# Reading a nanobody's interface, one substitution at a time

The target is an ArsR/SmtB family transcription factor from Pelagibacterium; many members of this family are repressors that bind DNA. The binder is a nanobody, a single antibody domain that touches its target mainly through three loops, CDR1, CDR2 and CDR3. Each sequence is numbered straight along the chain as shown.

Target sequence: MTAAGAIEARPPSIATEAQSLVFTALSDATRRAIIERLASNGPMTVGRLSEPFAVSAPAISRHLRVLEMAGLVTRSVDRQWRICTLELDNLKAARAWLDRVVHTGT

Starting nanobody sequence: QVQLVESGGGLVQAGDSLRLSCAASGLTSSIIVMGWFRQAPGREREFVASITRGGGTYYGTDSVKGRFAISRDNAKNTMYLQMNSLKPEDTAVYYCAALVRRGRGREYDYWGQGTQVTVSS

In silico complex, binder last:
């Protein structure tokens, strides 16, 4: 769907709204640090993930909810523990958009 | 108190396969996540793959995902990393690590001594 020179008119599509949630989630330094920690370590319990951050437990929960709504993190129950995992697909989509912008004009 | 011992490393040619093993002993019922990490000389340690107690598997990058497969044999308390289509950039020391239920701190709680994987072109 792509005449060259067509702009993304609209209202935004569902995919565009999903991308907006990703960039909103990435706008916060604590949320970026959570992503980096999961990328570096793989899945962690919510308690272990939270340890280096000087924020309250409700604040961490809110950050994780924003990340979940953006599709960047999932939380699951493994036995009695809540395991937080990084999801890469929406990050890759955001990277692809950035790559196109950076390399446009060739 | 958990002890982890890696094995299965070695020198292979590009395109070959290797299977790494990580045998866990001690208080293994406390383990929530087991993972593989690797470190090449002069580079930071990186996450390769992990498996949770419930059997969920996770991979660090797309180049690892699709070539490497993590699995676990609960009867033997042993985790495996099957590494296929090996490339020279996979050359590293591979470490097994465990995250346990009452552990604290920024990193995984227990680490093996590592096993060298060298992939020649």
């Amino acid at each position: 769907m792509t005449a060259a020179g067509a702009i993304e008119a609209r209202p935004p599509s569902i995919a565009t709204e999903a991308q907006s949630l990703v960039f909103t989630a990435l706008s916060d330094a604590t949320r970026r640090a959570i992503i980096e920690r999961l990328a570096s370590n793989g899945p962690m319990t919510v308690g272990r993930l939270s340890e280096p951050f000087a924020v309250s437990a409700p604040a961490i929960s809110r950050h994780l909810r924003v990340l979940e709504m953006a599709g960047l993190v999932t939380r699951s129950v493994d036995r009695q523990w809540r395991i937080c995992t990084l999801e890469l697909d929406n990050l890759k989509a955001a990277r692809a958009w950035l790559d196109r912008v950076v390399h446009t004009g060739t | 108190q958990v002890q982890l011992v890696e094995s299965g490393g070695g020198l292979v040619q590009a395109g070959d396969s290797l299977r790494l093993s990580c045998a866990a002993s001690g208080l293994t019922s406390s383990i929530i996540v087991m993972g593989w990490f690797r470190q090449a000389p002069g580079r930071e340690r990186e996450f390769v793959a992990s498996i949770t107690r419930g059997g969920g598997t996770y991979y660090g990058t797309d180049s690892v995902k699709g070539r490497f497969a993590i699995s676990r044999d609960n009867a033997k308390n042993t985790m495996y990393l099957q590494m296929n289509s090996l490339k020279p950039e996979d050359t590293a020391v591979y470490y097994c690590a465990a995250l346990v239920r009452r552990g604290r701190g920024r990193e995984y709680d227990y680490w093996g001594q590592g096993t060298q994987v060298t992939v020649s072109s």

## The site on the target

The site combines helix residues, including R37, N41, R48, E51 and K92, with strand residues such as D78, W81 and T85 and a loop containing G42, P43, M44 and T45. It is rich in positive charge but has greasy and aromatic patches too. In the starting model, CDR1 and CDR2 lie mostly against the strands and the loop, while CDR3 reaches the helices around R48.

Nobody has measured binding here: the structures, and the effects of every change, are what a structure prediction model computes. Each mutant is compared with the template, the best design so far, and replaces it only if predicted to bind more tightly.

## CDR3 beside R48

The first mutant carries G to I at position 103, in CDR3. It is predicted to bind much more weakly, so the template stays. G103 sits close to the target's R48 and E51 without firm contact, and the model cannot place I103 reliably. Glycine has no side chain, so a likely reason is that the bulkier isoleucine fits poorly here.

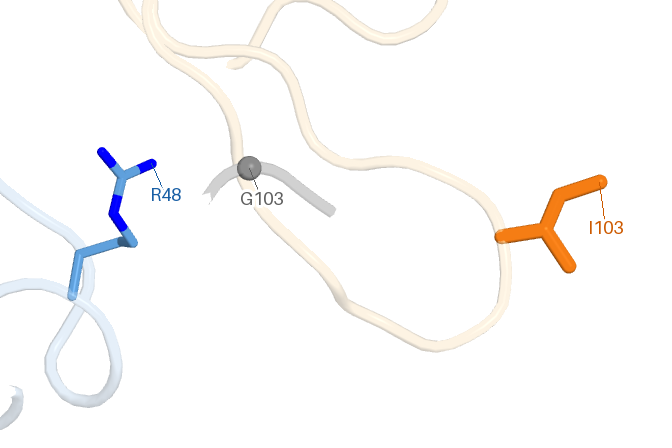
Close-up of G103I laid onto the earlier design's pose, near target R48, with the old side chain gray, the new one orange and the target blue. Throughout, dashed lines are the polar contacts of just the one model drawn; some don't hold up in repeat predictions, and the text doesn't count them.

The second mutant combines I to V at position 32, in CDR1, with E to V at position 107, in CDR3. It is predicted to bind more tightly and becomes the template. V32 keeps I32's contact with target W81 but loses T45. V107 retains the backbone hydrogen bond to R48, and its side chain now rests against N41 and M44. Valine's greasy surface probably suits M44 better than a charged glutamate does, though the pair leaves each substitution's share unknown.

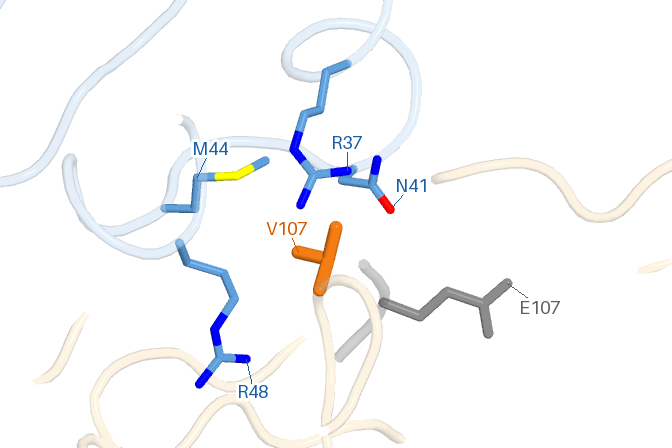
Close-up of E107V, with target residues R37, N41, M44 and R48.

## CDR1 and CDR2 over the strands

Here V to I at position 32, which restores the original residue, joins R to W at position 53, in CDR2. The mutant is predicted to bind more tightly and is the new template. I32 touches T45 again as well as W81. R53 lies against the target's R79, two positive charges side by side; W53 keeps that contact without the repulsion, a plausible benefit. Neither change is tested alone.

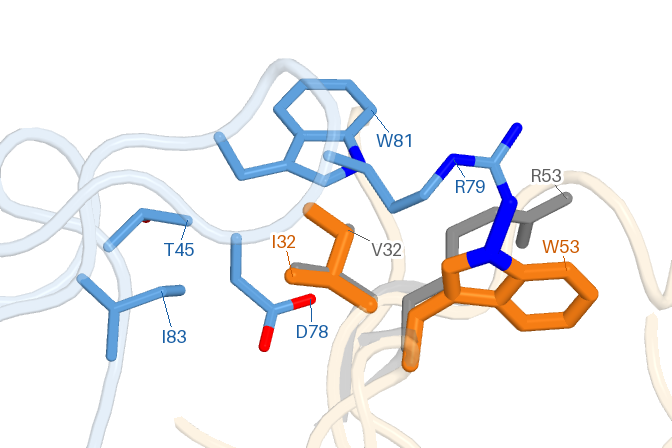
Close-up of V32I and R53W, with target residues T45, D78, R79, W81 and I83.

Another mutant pairs Y to L at position 58, in CDR2, with D to Q at position 109, in CDR3. It is predicted to bind much more weakly and is dropped. Y58 covers target residues G42, P43, T85 and L86; L58 reaches only the first two. D109 forms a salt bridge with R48, whereas Q109 has no lasting contact. Losing that charge pairing may hurt, but the two losses cannot be separated.

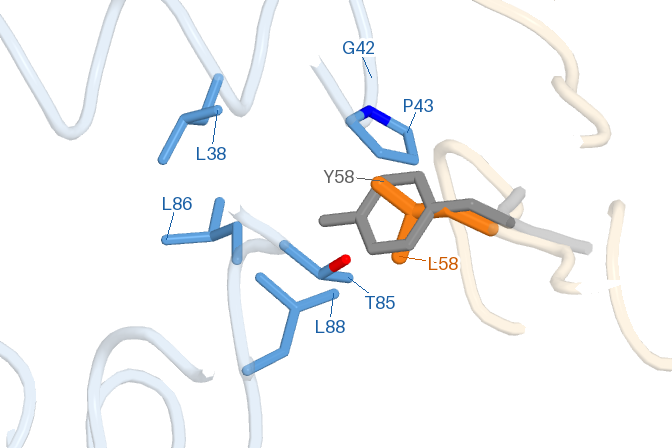
Close-up of Y58L, with target residues L38, G42, P43, T85, L86 and L88.

With I to T at position 32 and Y to V at position 58, the prediction is again much weaker binding, and the template is kept. T32 still meets T45 and W81, while V58 touches P43 alone. The smaller side chain at 58 plausibly covers too little of the target, although the CDR1 change may contribute.

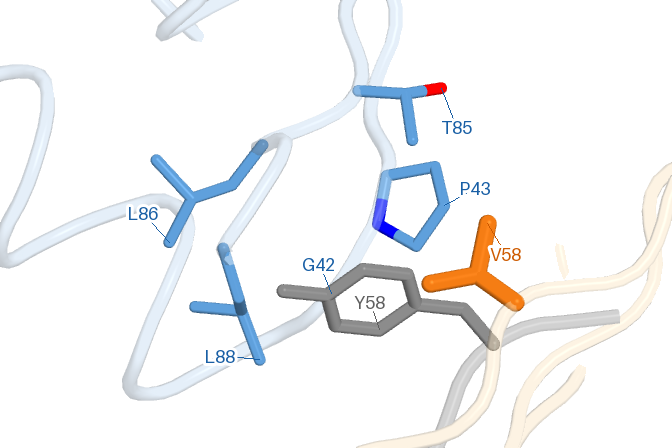
Close-up of Y58V, with target residues G42, P43, T85, L86 and L88.

## Y108 and its surroundings

Y to E at position 108, in CDR3, is a single substitution, and it is predicted to bind much more weakly; the template stands. The Y108 side chain both packs against the target's N41 and hydrogen-bonds to its backbone. The model finds no dependable placement for E108. Glutamate lacks the aromatic ring, which probably matters for that packing.

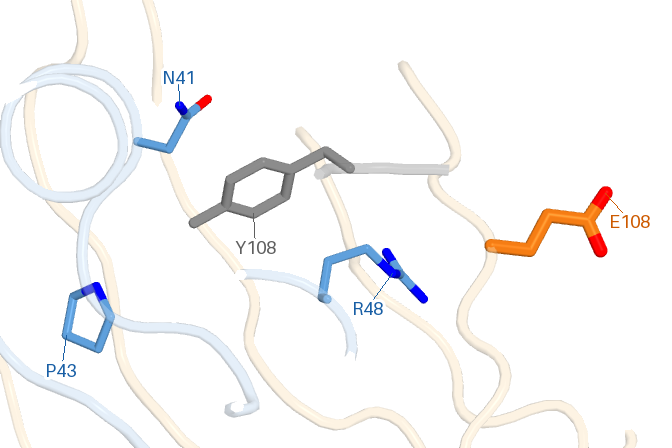
Close-up of Y108E laid onto the earlier design's pose, with target residues N41, P43 and R48.

I to T at position 32 returns, now with Y to R at position 58. This mutant is predicted to bind much more weakly and is not carried forward. Neither new residue is placed with confidence, so the lost contacts of I32 and Y58 are only a rough guide. A positive charge at 58 may sit badly where tyrosine met proline and leucine.

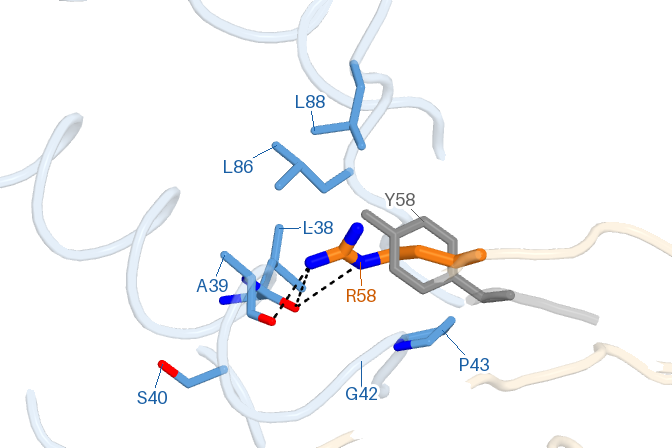
Close-up of Y58R, with target residues L38, A39, S40, G42, P43, L86 and L88.

The next pair lies wholly in CDR3: R to T at position 101 and Y to D at position 108. Predicted binding is much weaker, and the template remains. The nanobody now sits differently on the target. R101 had packed on W81, but T101 finds no stable partner; D108 forms a salt bridge with R62, away from the original site. That new charge pairing evidently does not make up for the old arrangement in the model.

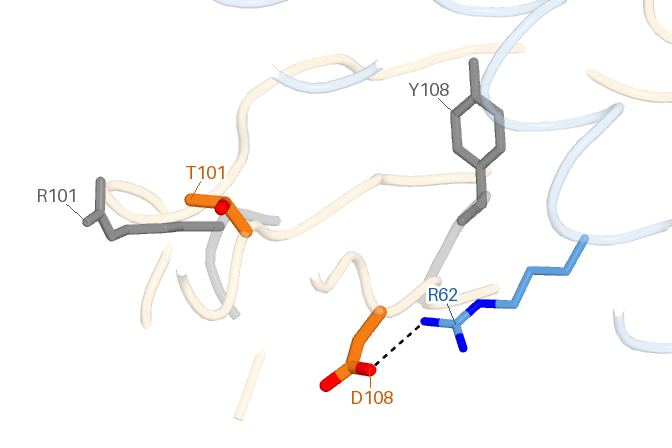
Close-up of Y108D and R101T, with the old binder laid onto the new pose and target residue R62 drawn.

## V107, G54 and residue 101

V to I at position 107 adds just one carbon, yet the mutant is predicted to bind much more weakly and is set aside. I107 keeps V107's contacts with N41 and M44 and its backbone hydrogen bond to R48, and even adds contact with R37. These contacts do not explain the drop.

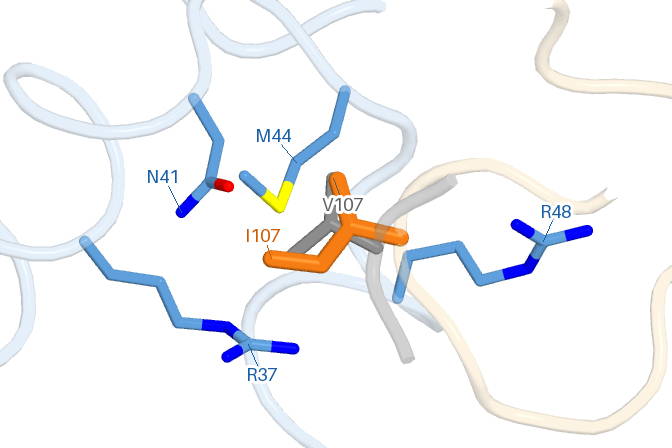
Close-up of V107I, with target residues R37, N41, M44 and R48.

G to R at position 54, in CDR2, is also predicted to bind much more weakly, leaving the template unchanged. The backbone of G54 hydrogen-bonds to the target's D78. R54 loses that bond and merely comes near V77, while I32 loses T45 and Y58 loses G42 and L86. The large side chain probably disturbs a place that suits a small one.

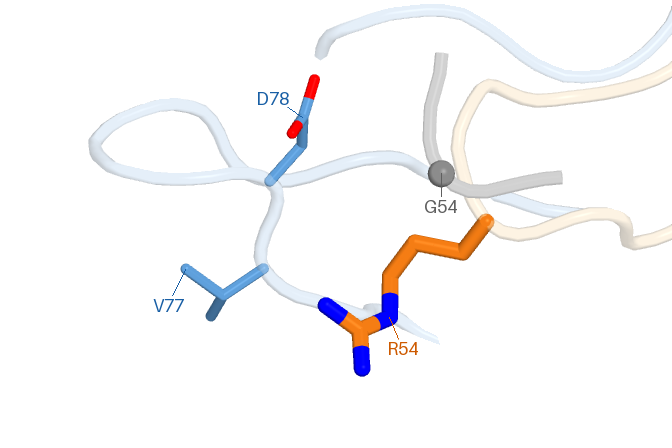
Close-up of G54R, with target residues V77 and D78.

R to D at position 101 swaps a positive charge for a negative one. The mutant is predicted to bind more tightly and becomes the template. D101 still packs on W81, so the local contact hardly changes. Elsewhere, G103 gains a backbone hydrogen bond to R48, and R106's backbone bond moves from R48 to R37. A negative charge may simply suit this largely basic site better.

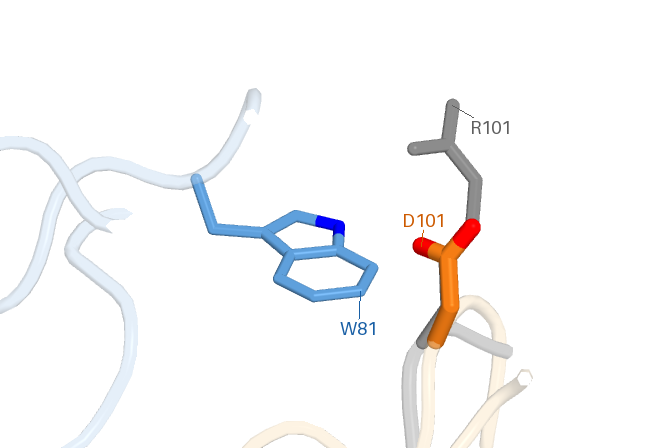
Close-up of R101D, with target residue W81.

## Loop contacts from CDR1 to CDR3

Two tyrosines come together in I to Y at position 32 and L to Y at position 99, the latter in CDR3. The mutant is predicted to bind much more weakly, and the template holds. Y32 touches more of the target, adding D78 and I83 to T45 and W81. Y99 gives up L99's contact with M44, keeps R48 and hydrogen-bonds to the backbone of T45. On contacts alone, the size of the loss is unexplained.

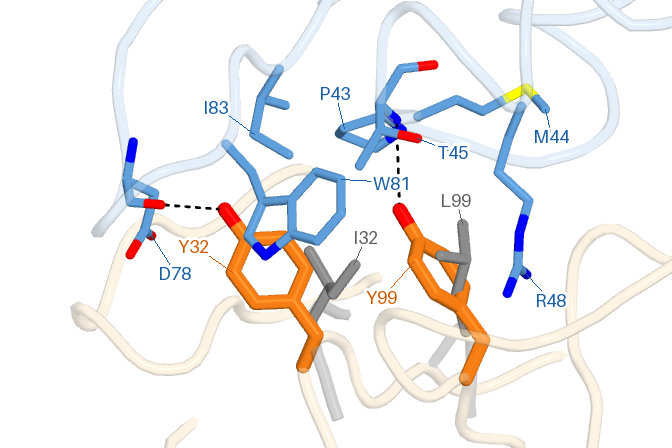
Close-up of I32Y and L99Y, with target residues P43, M44, T45, R48, D78, W81 and I83.

W to R at position 53 now accompanies Y to E at position 108. Predicted binding is much weaker, and the mutant is discarded. The whole pose shifts: R53 forms a salt bridge with the target's E17 instead of packing on R79, and E108 has no steady contact. Y108E is already harmful alone, so this result says little about W53 itself.

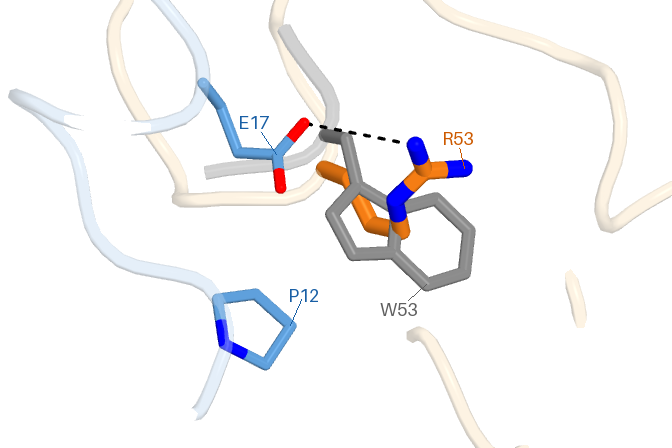
Close-up of W53R, with the old binder laid onto the new pose and target residues P12 and E17 drawn.

I to L at position 32 appears with G to D at position 105, in CDR3. The pair is predicted to bind much more weakly, so the template continues. L32 keeps W81 but loses T45. G105 lies near R48 and E51, and D105 remains near E51, where two negative charges would be expected to repel. The CDR1 change could also matter.

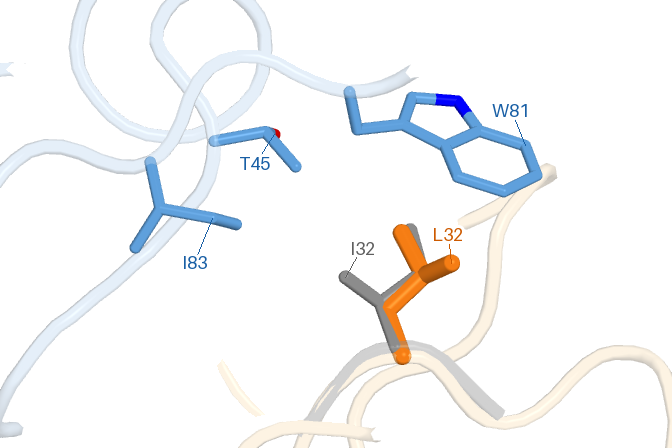
Close-up of I32L, with target residues T45, W81 and I83.

Next come G to A at position 54 and L to P at position 99. This mutant is predicted to bind much more weakly and is not kept. A54 preserves the backbone hydrogen bond to D78. P99, however, loses L99's packing on M44 and only comes close to R48, perhaps because it is smaller. Backbone bonds from G103 and R106 also disappear, while G105 gains bonds to R37 and E51.

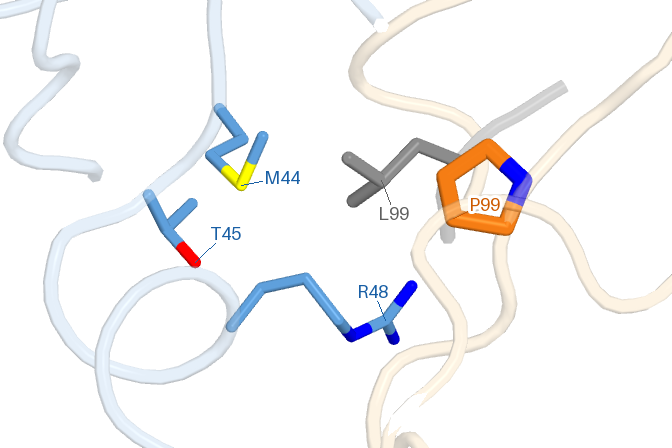
Close-up of L99P, with target residues M44, T45 and R48.

## The edges of the site

I to M at position 31, in CDR1, is predicted to bind about as tightly as the template, which therefore stays. I31 only approaches W81, and M31 has no lasting contact, so little is lost. W53 picks up contact with W81, without a predicted gain.

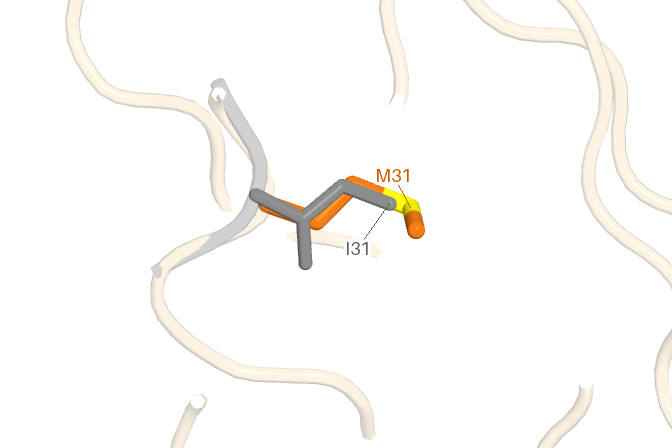
Close-up of I31M, with no target residue near enough to be drawn.

S to Y at position 29, in CDR1, and S to M at position 50, in CDR2, are then made together. Predicted binding is much weaker, and the template is retained. S29 sits near R79 and W81, but Y29 makes no steady contact. M50 does pack on P43, where S50 was merely nearby. Meanwhile L99 loses M44. Bulk at one or both positions may disturb the fit, but the contacts do not settle which.

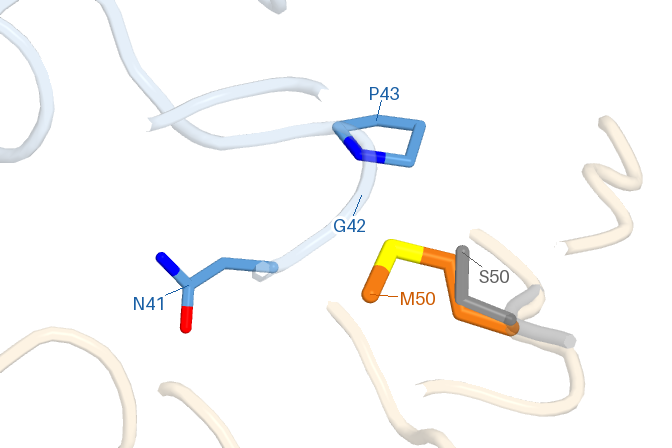
Close-up of S50M, with target residues N41, G42 and P43.

## Charge in CDR3

D to R at position 101 and V to E at position 107 bring back both original residues. The mutant is predicted to bind more weakly, and the template survives. R101 still packs on W81. E107 keeps its backbone hydrogen bond to R48 but loses the side-chain contacts with N41 and M44, consistent with a greasy residue being preferred there. The shares remain mixed.

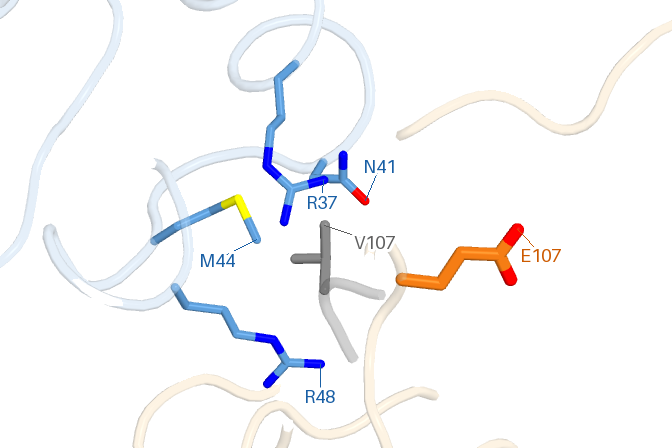
Close-up of V107E, with target residues R37, N41, M44 and R48.

G to R at position 103 joins R to Y at position 106, also in CDR3. This pair is predicted to bind more weakly and is not adopted. R103 loses G103's backbone bond to R48 and places a positive charge near that arginine, a likely penalty. Y106 removes R106's like charge near R37, but its backbone bond goes to R48 instead of R37.

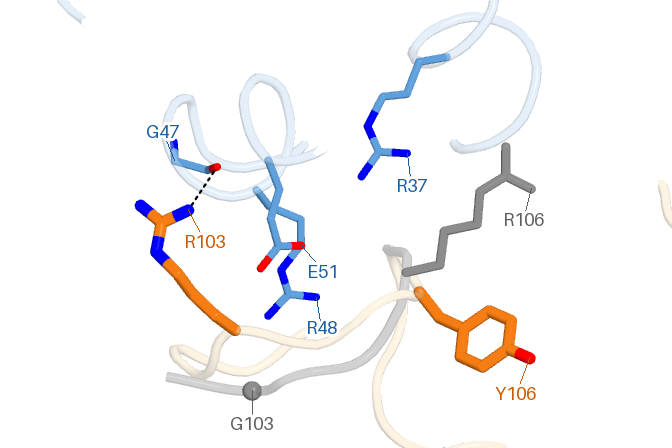
Close-up of R106Y and G103R, with target residues R37, G47, R48 and E51.

## The finished interface

The best design is the template set by R101D. It differs from the start by R53W, R101D and E107V, and is predicted to bind far more tightly, with a confidently modelled interface.

Final nanobody sequence: QVQLVESGGGLVQAGDSLRLSCAASGLTSSIIVMGWFRQAPGREREFVASITWGGGTYYGTDSVKGRFAISRDNAKNTMYLQMNSLKPEDTAVYYCAALVDRGRGRVYDYWGQGTQVTVSS

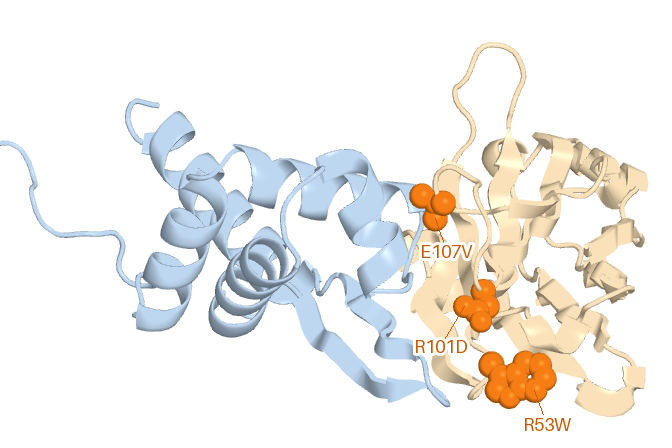
The whole final complex, with the target pale blue, the binder pale orange and the side chains that differ from the start as orange spheres.

## What this target wants from a binder

The clearest lessons come from single substitutions. The predictions favor tyrosine at 108, whose side chain packs on N41 and bonds to its backbone; glutamate fails there. They favor glycine at 103, near R48, and at 54, beside D78, over the bulky residues tested alone. At 101 they favor aspartate over arginine, in keeping with a basic site.

At 107, valine looks best: isoleucine is much worse alone, and glutamate is disfavored in paired changes. Greasy is good here, but larger is not better.

Other lessons are more tentative because the changes came in pairs. Keeping a broad aromatic tyrosine at 58, against P43, T85 and L86, looks wise, since leucine, valine and arginine all appear in much weaker mutants. The same caution supports isoleucine at 32, leucine at 99 and the acidic D109 that pairs with R48. Tryptophan at 53 is a reasonable partner for R79, though its own effect is never isolated.

What the predictions advise against is added bulk at the glycines, lost aromatic contact at 108 and extra positive charge facing the target's arginines. They also warn that a new contact, or even a new salt bridge, does not guarantee tighter predicted binding.